# Shaping a minibinder against a TetR/AcrR regulator

Our target is a TetR/AcrR family transcriptional regulator from Arachnia propionica, or possibly one domain of it: MSRMSAEQRRHQVLTAATHEFARSGYHGASTQAIAARVGVSQPYLFQLFGSKLQLFIATWQLCCDRIEAVLLEAAENATAAEPGQALATAYDALLSKEKELLTLQLQAWAASCTDEEIREVVAQRFERIWRLVGSLSGASTEVVGDMMGGWVLYNVAAALQLDEIGQCTVTRAWQRSSGSR

Our starting design is a 64-residue minibinder: MLSSRERAAFDALLFFVEFSSNPHIRRAALKLLYFLFRNSGDEEVRREVHEVYDEYGREDDDDD

Predicted structure:
Amino acid sequence: MSRMSAEQRRHQVLTAATHEFARSGYHGASTQAIAARVGVSQPYLFQLFGSKLQLFIATWQLCCDRIEAVLLEAAENATAAEPGQALATAYDALLSKEKELLTLQLQAWAASCTDEEIREVVAQRFERIWRLVGSLSGASTEVVGDMMGGWVLYNVAAALQLDEIGQCTVTRAWQRSSGSR
Amino acid sequence: MLSSRERAAFDALLFFVEFSSNPHIRRAALKLLYFLFRNSGDEEVRREVHEVYDEYGREDDDDD
Repeated sequence: MSRMSAEQRRHQVLTAATHEFARSGYHGASTQAIAARVGVSQPYLFQLFGSKLQLFIATWQLCCDRIEAVLLEAAENATAAEPGQALATAYDALLSKEKELLTLQLQAWAASCTDEEIREVVAQRFERIWRLVGSLSGASTEVVGDMMGGWVLYNVAAALQLDEIGQCTVTRAWQRSSGSR
Repeated sequence: MLSSRERAAFDALLFFVEFSSNPHIRRAALKLLYFLFRNSGDEEVRREVHEVYDEYGREDDDDD
């Protein structure tokens, strides 16, 4: 007899989906492989989520919820003098520790290039995180933009598996090209 | 030819170039896409990079 609620089973699937979508992207991911990893049938997976698209969106939303929680915790613990630095530090730590979560973020951005339904959800959520960072940091639009651009850069560097020297090179090139007037 | 990781990075940057509502993010994504991929060994990638830069790069120049 199953000891696990449908909610618990959904979470197991989302964890497996995070791995598969982060590794293979939306189009390359196999729902059969996701189902097999959890130990459920593919029909049961579709009963829980409806479609591959809906599974991807749910997986993406969980990723974004995690990022927002990390930013909120960082802001709660920050001194008033350095809230932007606290957010940047927390995001960098998340990037270092949970690489699949942030690689999934990159894969969602990539899928958004060609899939309008994914793009709408992803763009809306990125905008929400952008506004959250502005509110929590109190920084100017320019500073928040530079911070968010740096986060995009770190996701790209992680996806390309740049070594320490390559990461420094890309970061310095970013800093030189992200000018003000 | 781009690896799957390189393709994902390229497409992610292109998403921001084409669809971000934040001009700082768009500018940054465009410059990074160009920096990383302009010298790709793949001719089609080089063409794609230059087409994207030609289409979207003029906006940044006009802001000066």

The site is a largely hydrophobic surface formed by the target's helices. From the binder's first helix, Ala12, Phe15 and Phe16 gather around target Trp109. A loop passes target Trp130, and the second helix runs back along target Met148, Leu153 and Leu160.

Nothing here is measured in a lab: the structures are computed, and each outcome is judged from the predicted interface. We compare each variant with the best design so far, the template, and carry its changes forward only if it ranks better. Changes are always to the binder.

## 1. Ala12Met and Phe15Leu

We begin with Ala12Met and Phe15Leu, and predicted binding is sharply reduced. In the template, binder Ala12 nestles against target Leu106, Trp109 and Ala110, while binder Phe15 spreads across target Trp109, Ser112, Arg119, Val122 and Ala123. Methionine may crowd the first spot, and leucine may underfill the second. The variant cannot be placed reliably on the target, so these are inferences from the old contacts.

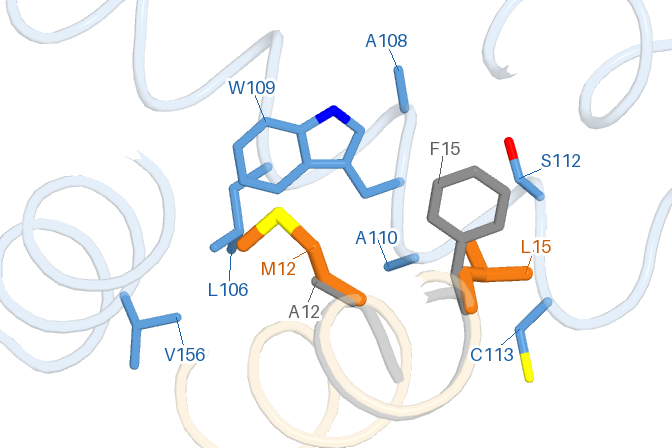
Ala12Met and Phe15Leu overlaid on the template's pose near target Leu106, Trp109 and Ser112, with old side chains gray, new ones orange and target residues blue. These views use one predicted model apiece and draw its polar contacts as dashes; only those that persist from model to model count as bonds in the text.

## 2. Ala9Leu and Asp63Ser

Ala9Leu with Asp63Ser ranks far worse. Binder Ala9, in the first helix, touches target Leu160, whereas Asp63, in the binder's tail, has no lasting partner. No dependable pose emerges. Perhaps leucine needs more room than it has, though we cannot exclude an effect of the tail.

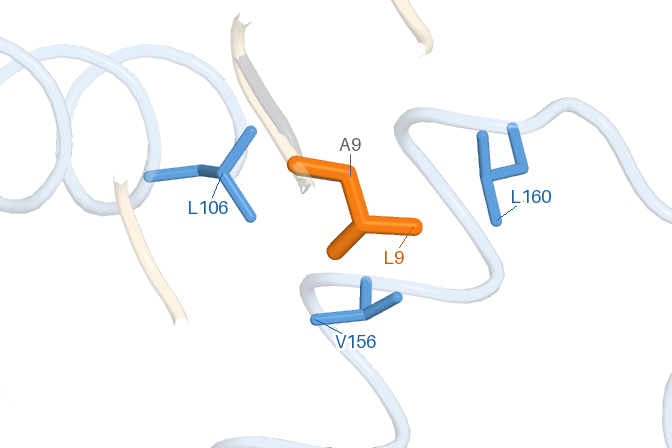
Ala9Leu on the template's pose, beside target Leu106, Val156 and Leu160.

## 3. Phe19Val and Asp63Leu

With Phe19Val and Asp63Leu, we expect a much weaker binder. Phe19, late in the binder's first helix, lies against target Arg119, and an aromatic face suits an arginine side chain. Short, branched valine plausibly loses that fit, but the new contacts are uncertain and the tail also loses a charge.

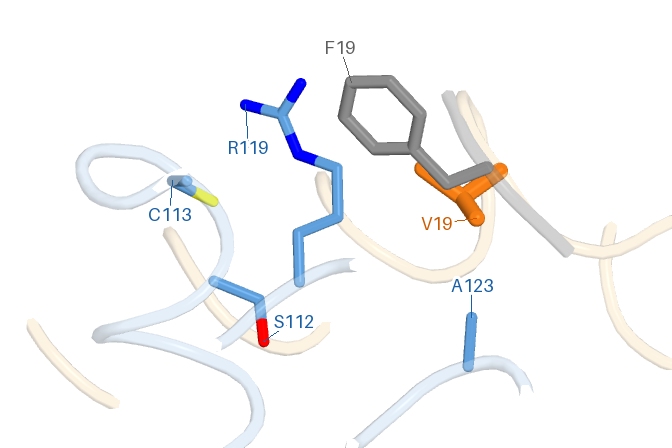
Phe19Val with target Ser112, Cys113, Arg119 and Ala123.

## 4. Glu6Phe and Arg27Lys

Next come Glu6Phe and Arg27Lys, which greatly reduce predicted binding. Binder Glu6 leans on target Leu160, while Arg27, in the binder's second helix, makes no consistent contact. You might think a ring would suit a neighboring leucine, yet the variant finds no convincing placement. The contacts do not explain this one.

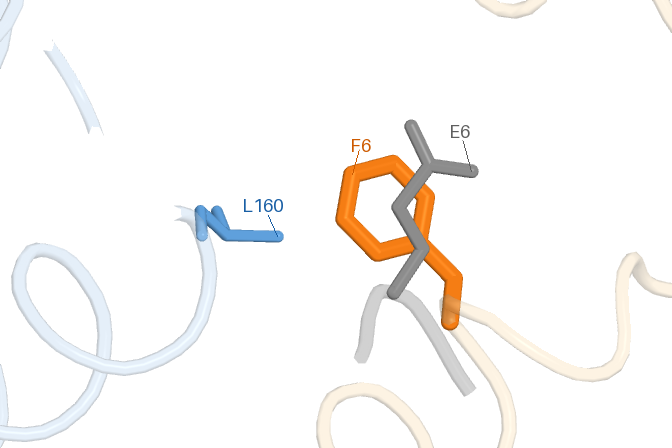
Glu6Phe superimposed on the template's pose, next to target Leu160.

## 5. Phe15Ala and Phe16Ser

The variant carrying Phe15Ala and Phe16Ser ranks much worse. Both binder rings originally meet target Trp109, and Phe16 also reaches target Phe126 and Val152. Removing them probably hollows out the hydrophobic center of the interface. The pose becomes uncertain, and we cannot divide the loss between the two changes.

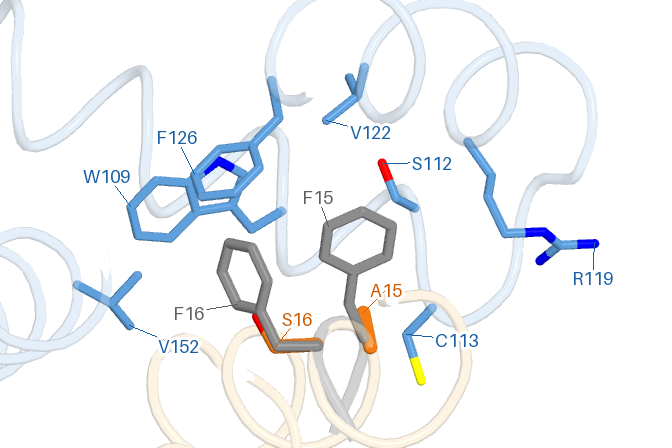
Phe15Ala and Phe16Ser on the template's pose, among target Trp109, Val122, Phe126 and Val152.

## 6. Arg5Leu and Phe19Leu

Predicted binding falls steeply with Arg5Leu and Phe19Leu. Arg5, early in the binder's first helix, hydrogen-bonds to target Gln161, something a leucine side chain cannot do. Binder position 19 again gives up its ring beside target Arg119. Either loss could matter, and we have no trustworthy new pose to consult.

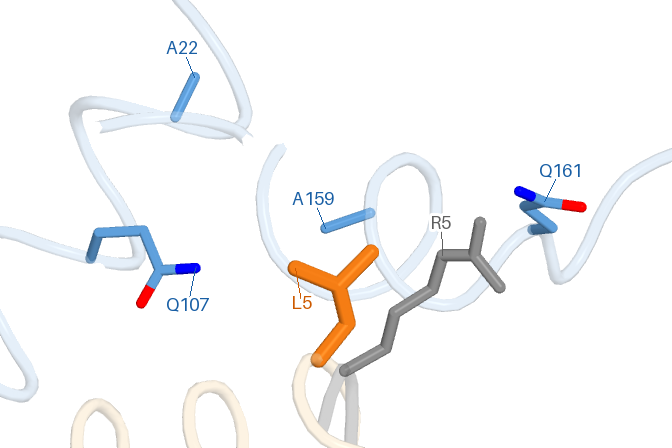
Arg5Leu with target Gln107, Ala159 and Gln161.

## 7. Leu13His and Leu36Asp

Now take Leu13His and Leu36Asp, a pair expected to give a far weaker binder. These leucines, one on each of the binder's contacting helices, cover target Val156 and Leu160 respectively. Burying polar histidine or charged aspartate there would mean shedding water for little return, which may be why no clear binding mode appears.

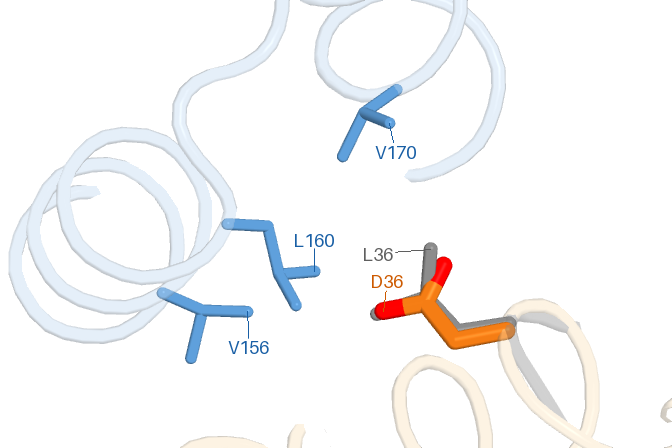
Leu36Asp overlaid on the template's pose, near target Val156, Leu160 and Val170.

## 8. Arg5Lys and Ala12Gln

Combining Arg5Lys with Ala12Gln strongly reduces predicted binding. Lysine keeps the charge but may not reproduce the hydrogen bond to target Gln161. Glutamine, like methionine earlier, puts a long side chain where alanine fits against target Leu106, Trp109 and Ala110. Crowding is a reasonable guess, although the variant's placement is unresolved.

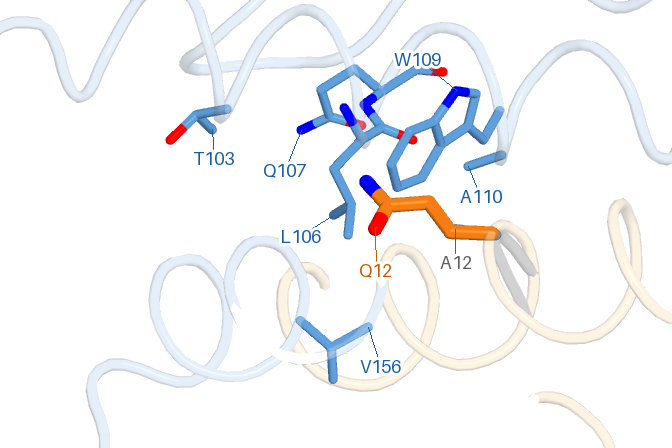
Ala12Gln on the template's pose, with target Leu106, Trp109 and Ala110.

## 9. Arg5Met and Ala8Gly

Arg5Met plus Ala8Gly ranks far below the template. Methionine lacks arginine's hydrogen-bond donors for target Gln161. Binder Ala8 only grazes target Leu106, Gln107 and Ala110, but flexible glycine could loosen the first helix itself. Without a reliable pose, both explanations stay open.

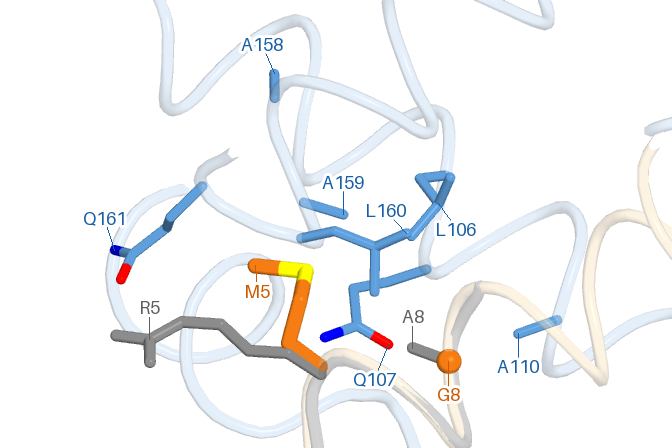
Arg5Met and Ala8Gly laid over the template's pose, near target Leu106, Ala110 and Gln161.

## 10. Phe19Leu and His24Tyr

For Phe19Leu with His24Tyr, the prediction is much weaker binding. His24, near the start of the binder's second helix, rests on target Glu142 and Gly145, where tyrosine may be too long. The new contacts are unclear, however, and losing the ring against target Arg119 would fit all three variants so far that replace binder Phe19.

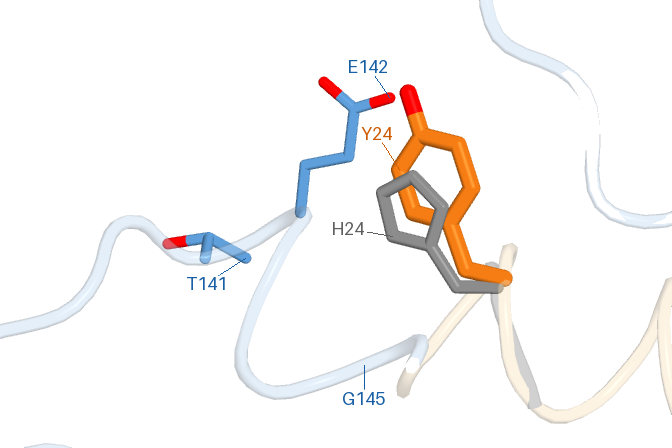
His24Tyr on the template's pose, beside target Thr141, Glu142 and Gly145.

## 11. Phe15Gln and Ile25Leu

Phe15Gln and Ile25Leu together rank much worse. Glutamine offers a polar amide where a broad ring met target Trp109 and Val122, probably a poor exchange. Ile25, on the binder's second helix, touches target Met148, and leucine's different branching could matter too. The complex has no well-defined arrangement.

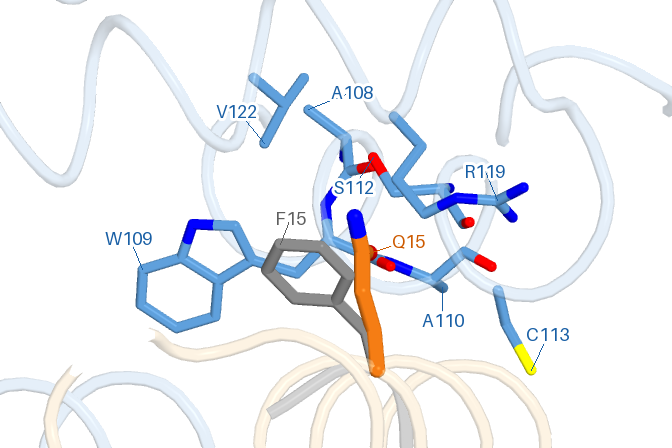
Phe15Gln overlaid on the template's pose, among target Trp109, Ser112, Arg119 and Val122.

## 12. Phe16Trp and Ile25Leu

When Phe16Trp accompanies Ile25Leu, predicted binding is heavily reduced. Tryptophan remains aromatic, but its larger ring may not fit between target Trp109, Phe126 and Val152. We get no secure pose, and since this variant shares Ile25Leu with the previous one, that mild-looking change remains a suspect.

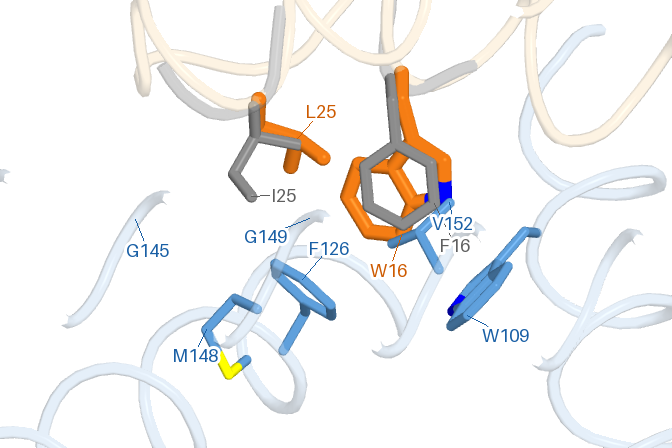
Phe16Trp and Ile25Leu on the template's pose, with target Trp109, Phe126, Met148 and Val152.

## 13. Phe16Arg and Phe35Ile

Phe16Arg with Phe35Ile is expected to be a far weaker binder. Arginine would bring charge into the hydrophobic patch at target Phe126 and Val152, likely at considerable cost. The binder's second helix also loses the ring that touches target Ala173. The variant's position on the target is uncertain, and the starting design is still our template.

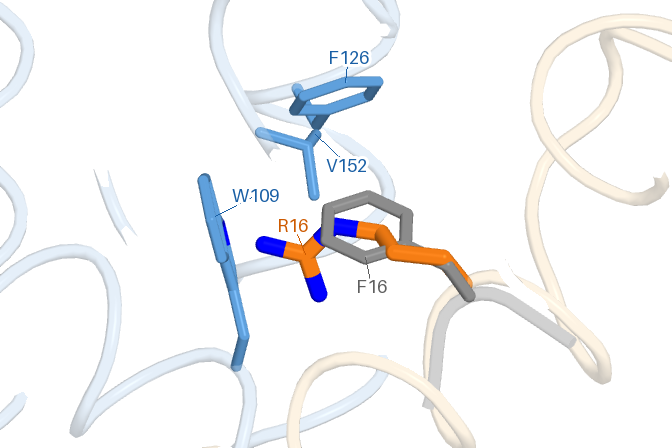
Phe16Arg superimposed on the template's pose, facing target Trp109, Phe126 and Val152.

## 14. Asp11Tyr and Asn22His

With Asp11Tyr and Asn22His, predicted binding is improved. In the binder's first helix, Asp11 touches target Ala110; tyrosine keeps that contact and extends to target Cys113. In the binder's loop, histidine preserves asparagine's contact with target Trp130 while also meeting target Glu127 and hydrogen-bonding to it.

A ring plausibly suits those small, weakly polar or nonpolar residues near position 11 better than a carboxylate, and histidine can donate a hydrogen bond to an acid. Neither change is tested alone, so the credit belongs to the pair. Elsewhere, binder Ala8 settles onto target Leu106 and binder Ile25 gains target Trp130 and Gly149, while binder Phe15 and His24 lose target Ala123 and Glu142 respectively. This becomes the template.

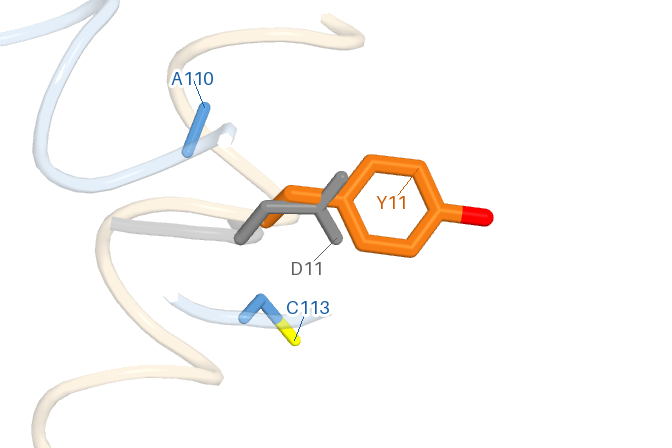
Asp11Tyr beside target Ala110 and Cys113.

## 15. Phe15Asn and Ile25Val

Phe15Asn and Ile25Val rank far worse than the new template. There, binder Phe15 contacts target Trp109, Ser112, Cys113, Arg119 and Val122, and binder Ile25 meets target Phe126, Trp130 and Gly149. Both replacements are smaller and asparagine is polar, so lost hydrophobic packing is a likely cause, though no firm pose confirms it. We keep the template.

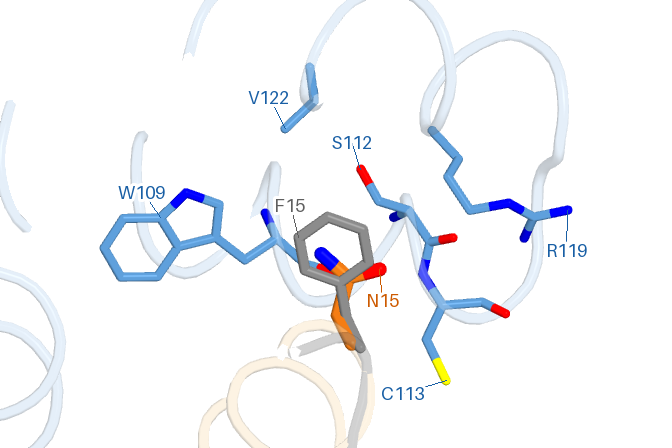
Phe15Asn on the template's pose, among target Trp109, Cys113, Arg119 and Val122.

## 16. Ala28Ser and Leu32Phe

The variant with Ala28Ser and Leu32Phe ranks better. Both changes lie in the binder's second helix. Ala28 touches target Leu153 and Trp174, whereas serine holds no persistent contact. Leu32 meets target Leu153, Val156 and Val170, and phenylalanine retains Leu153 and Val156. Meanwhile, binder His24 regains target Glu142, and binder Ile25 loses target Phe126 and Gly149.

The ring may cover the hydrophobic surface more snugly, but the contacts alone do not explain the gain or say which change produces it. Both are carried forward.

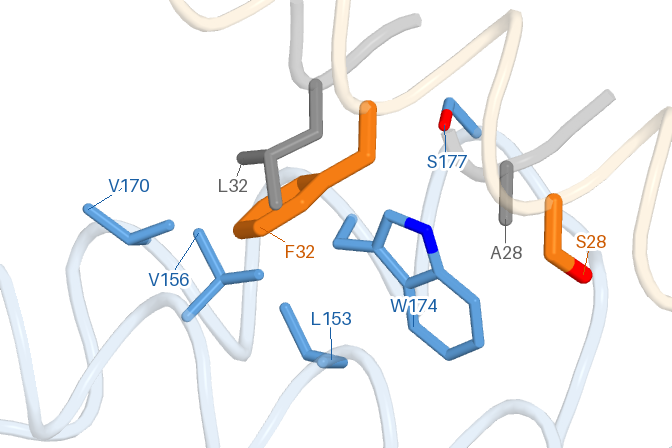
Ala28Ser and Leu32Phe with target Leu153, Val156, Val170 and Trp174.

## What this target wants from a binder

The best design carries Asp11Tyr, Asn22His, Ala28Ser and Leu32Phe, and ranks far better than the start, with a confidently predicted interface: MLSSRERAAFYALLFFVEFSSHPHIRRSALKFLYFLFRNSGDEEVRREVHEVYDEYGREDDDDD

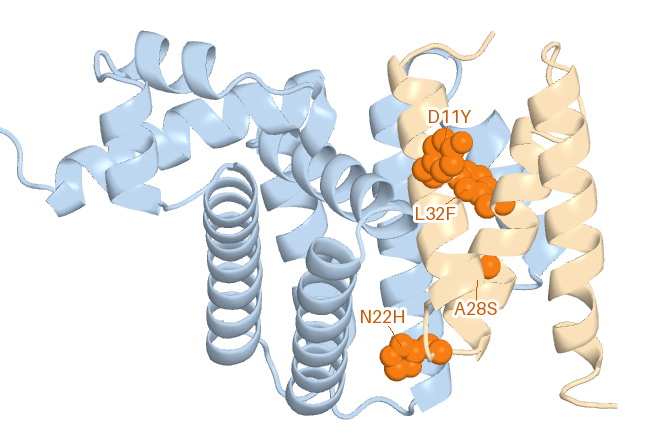
The final complex, with the target pale blue, the binder pale orange and side chains that differ from the start as orange spheres.

The predictions favor a first helix with a small Ala12 and phenylalanines at 15 and 16 around target Trp109, plus an aromatic Phe19 against target Arg119. They favor nonpolar cover over target Leu153, Val156 and Leu160, supplied by binder Ala9, Leu13, Phe32 and Leu36. Around that core, the preferred design has Tyr11 over target Ala110 and Cys113, His22 hydrogen-bonding to target Glu127, and Ile25 against target Trp130 and Met148.

Because the changes come in pairs, advice on any single position is an inference. With that caution, the predictions argue against enlarging binder Ala9 or Ala12, replacing the phenylalanines at 15, 16 and 19, reshaping Ile25, or putting polar or charged groups at 13 and 36. They favor keeping the hydrophobic center intact and adding ring-bearing side chains around it.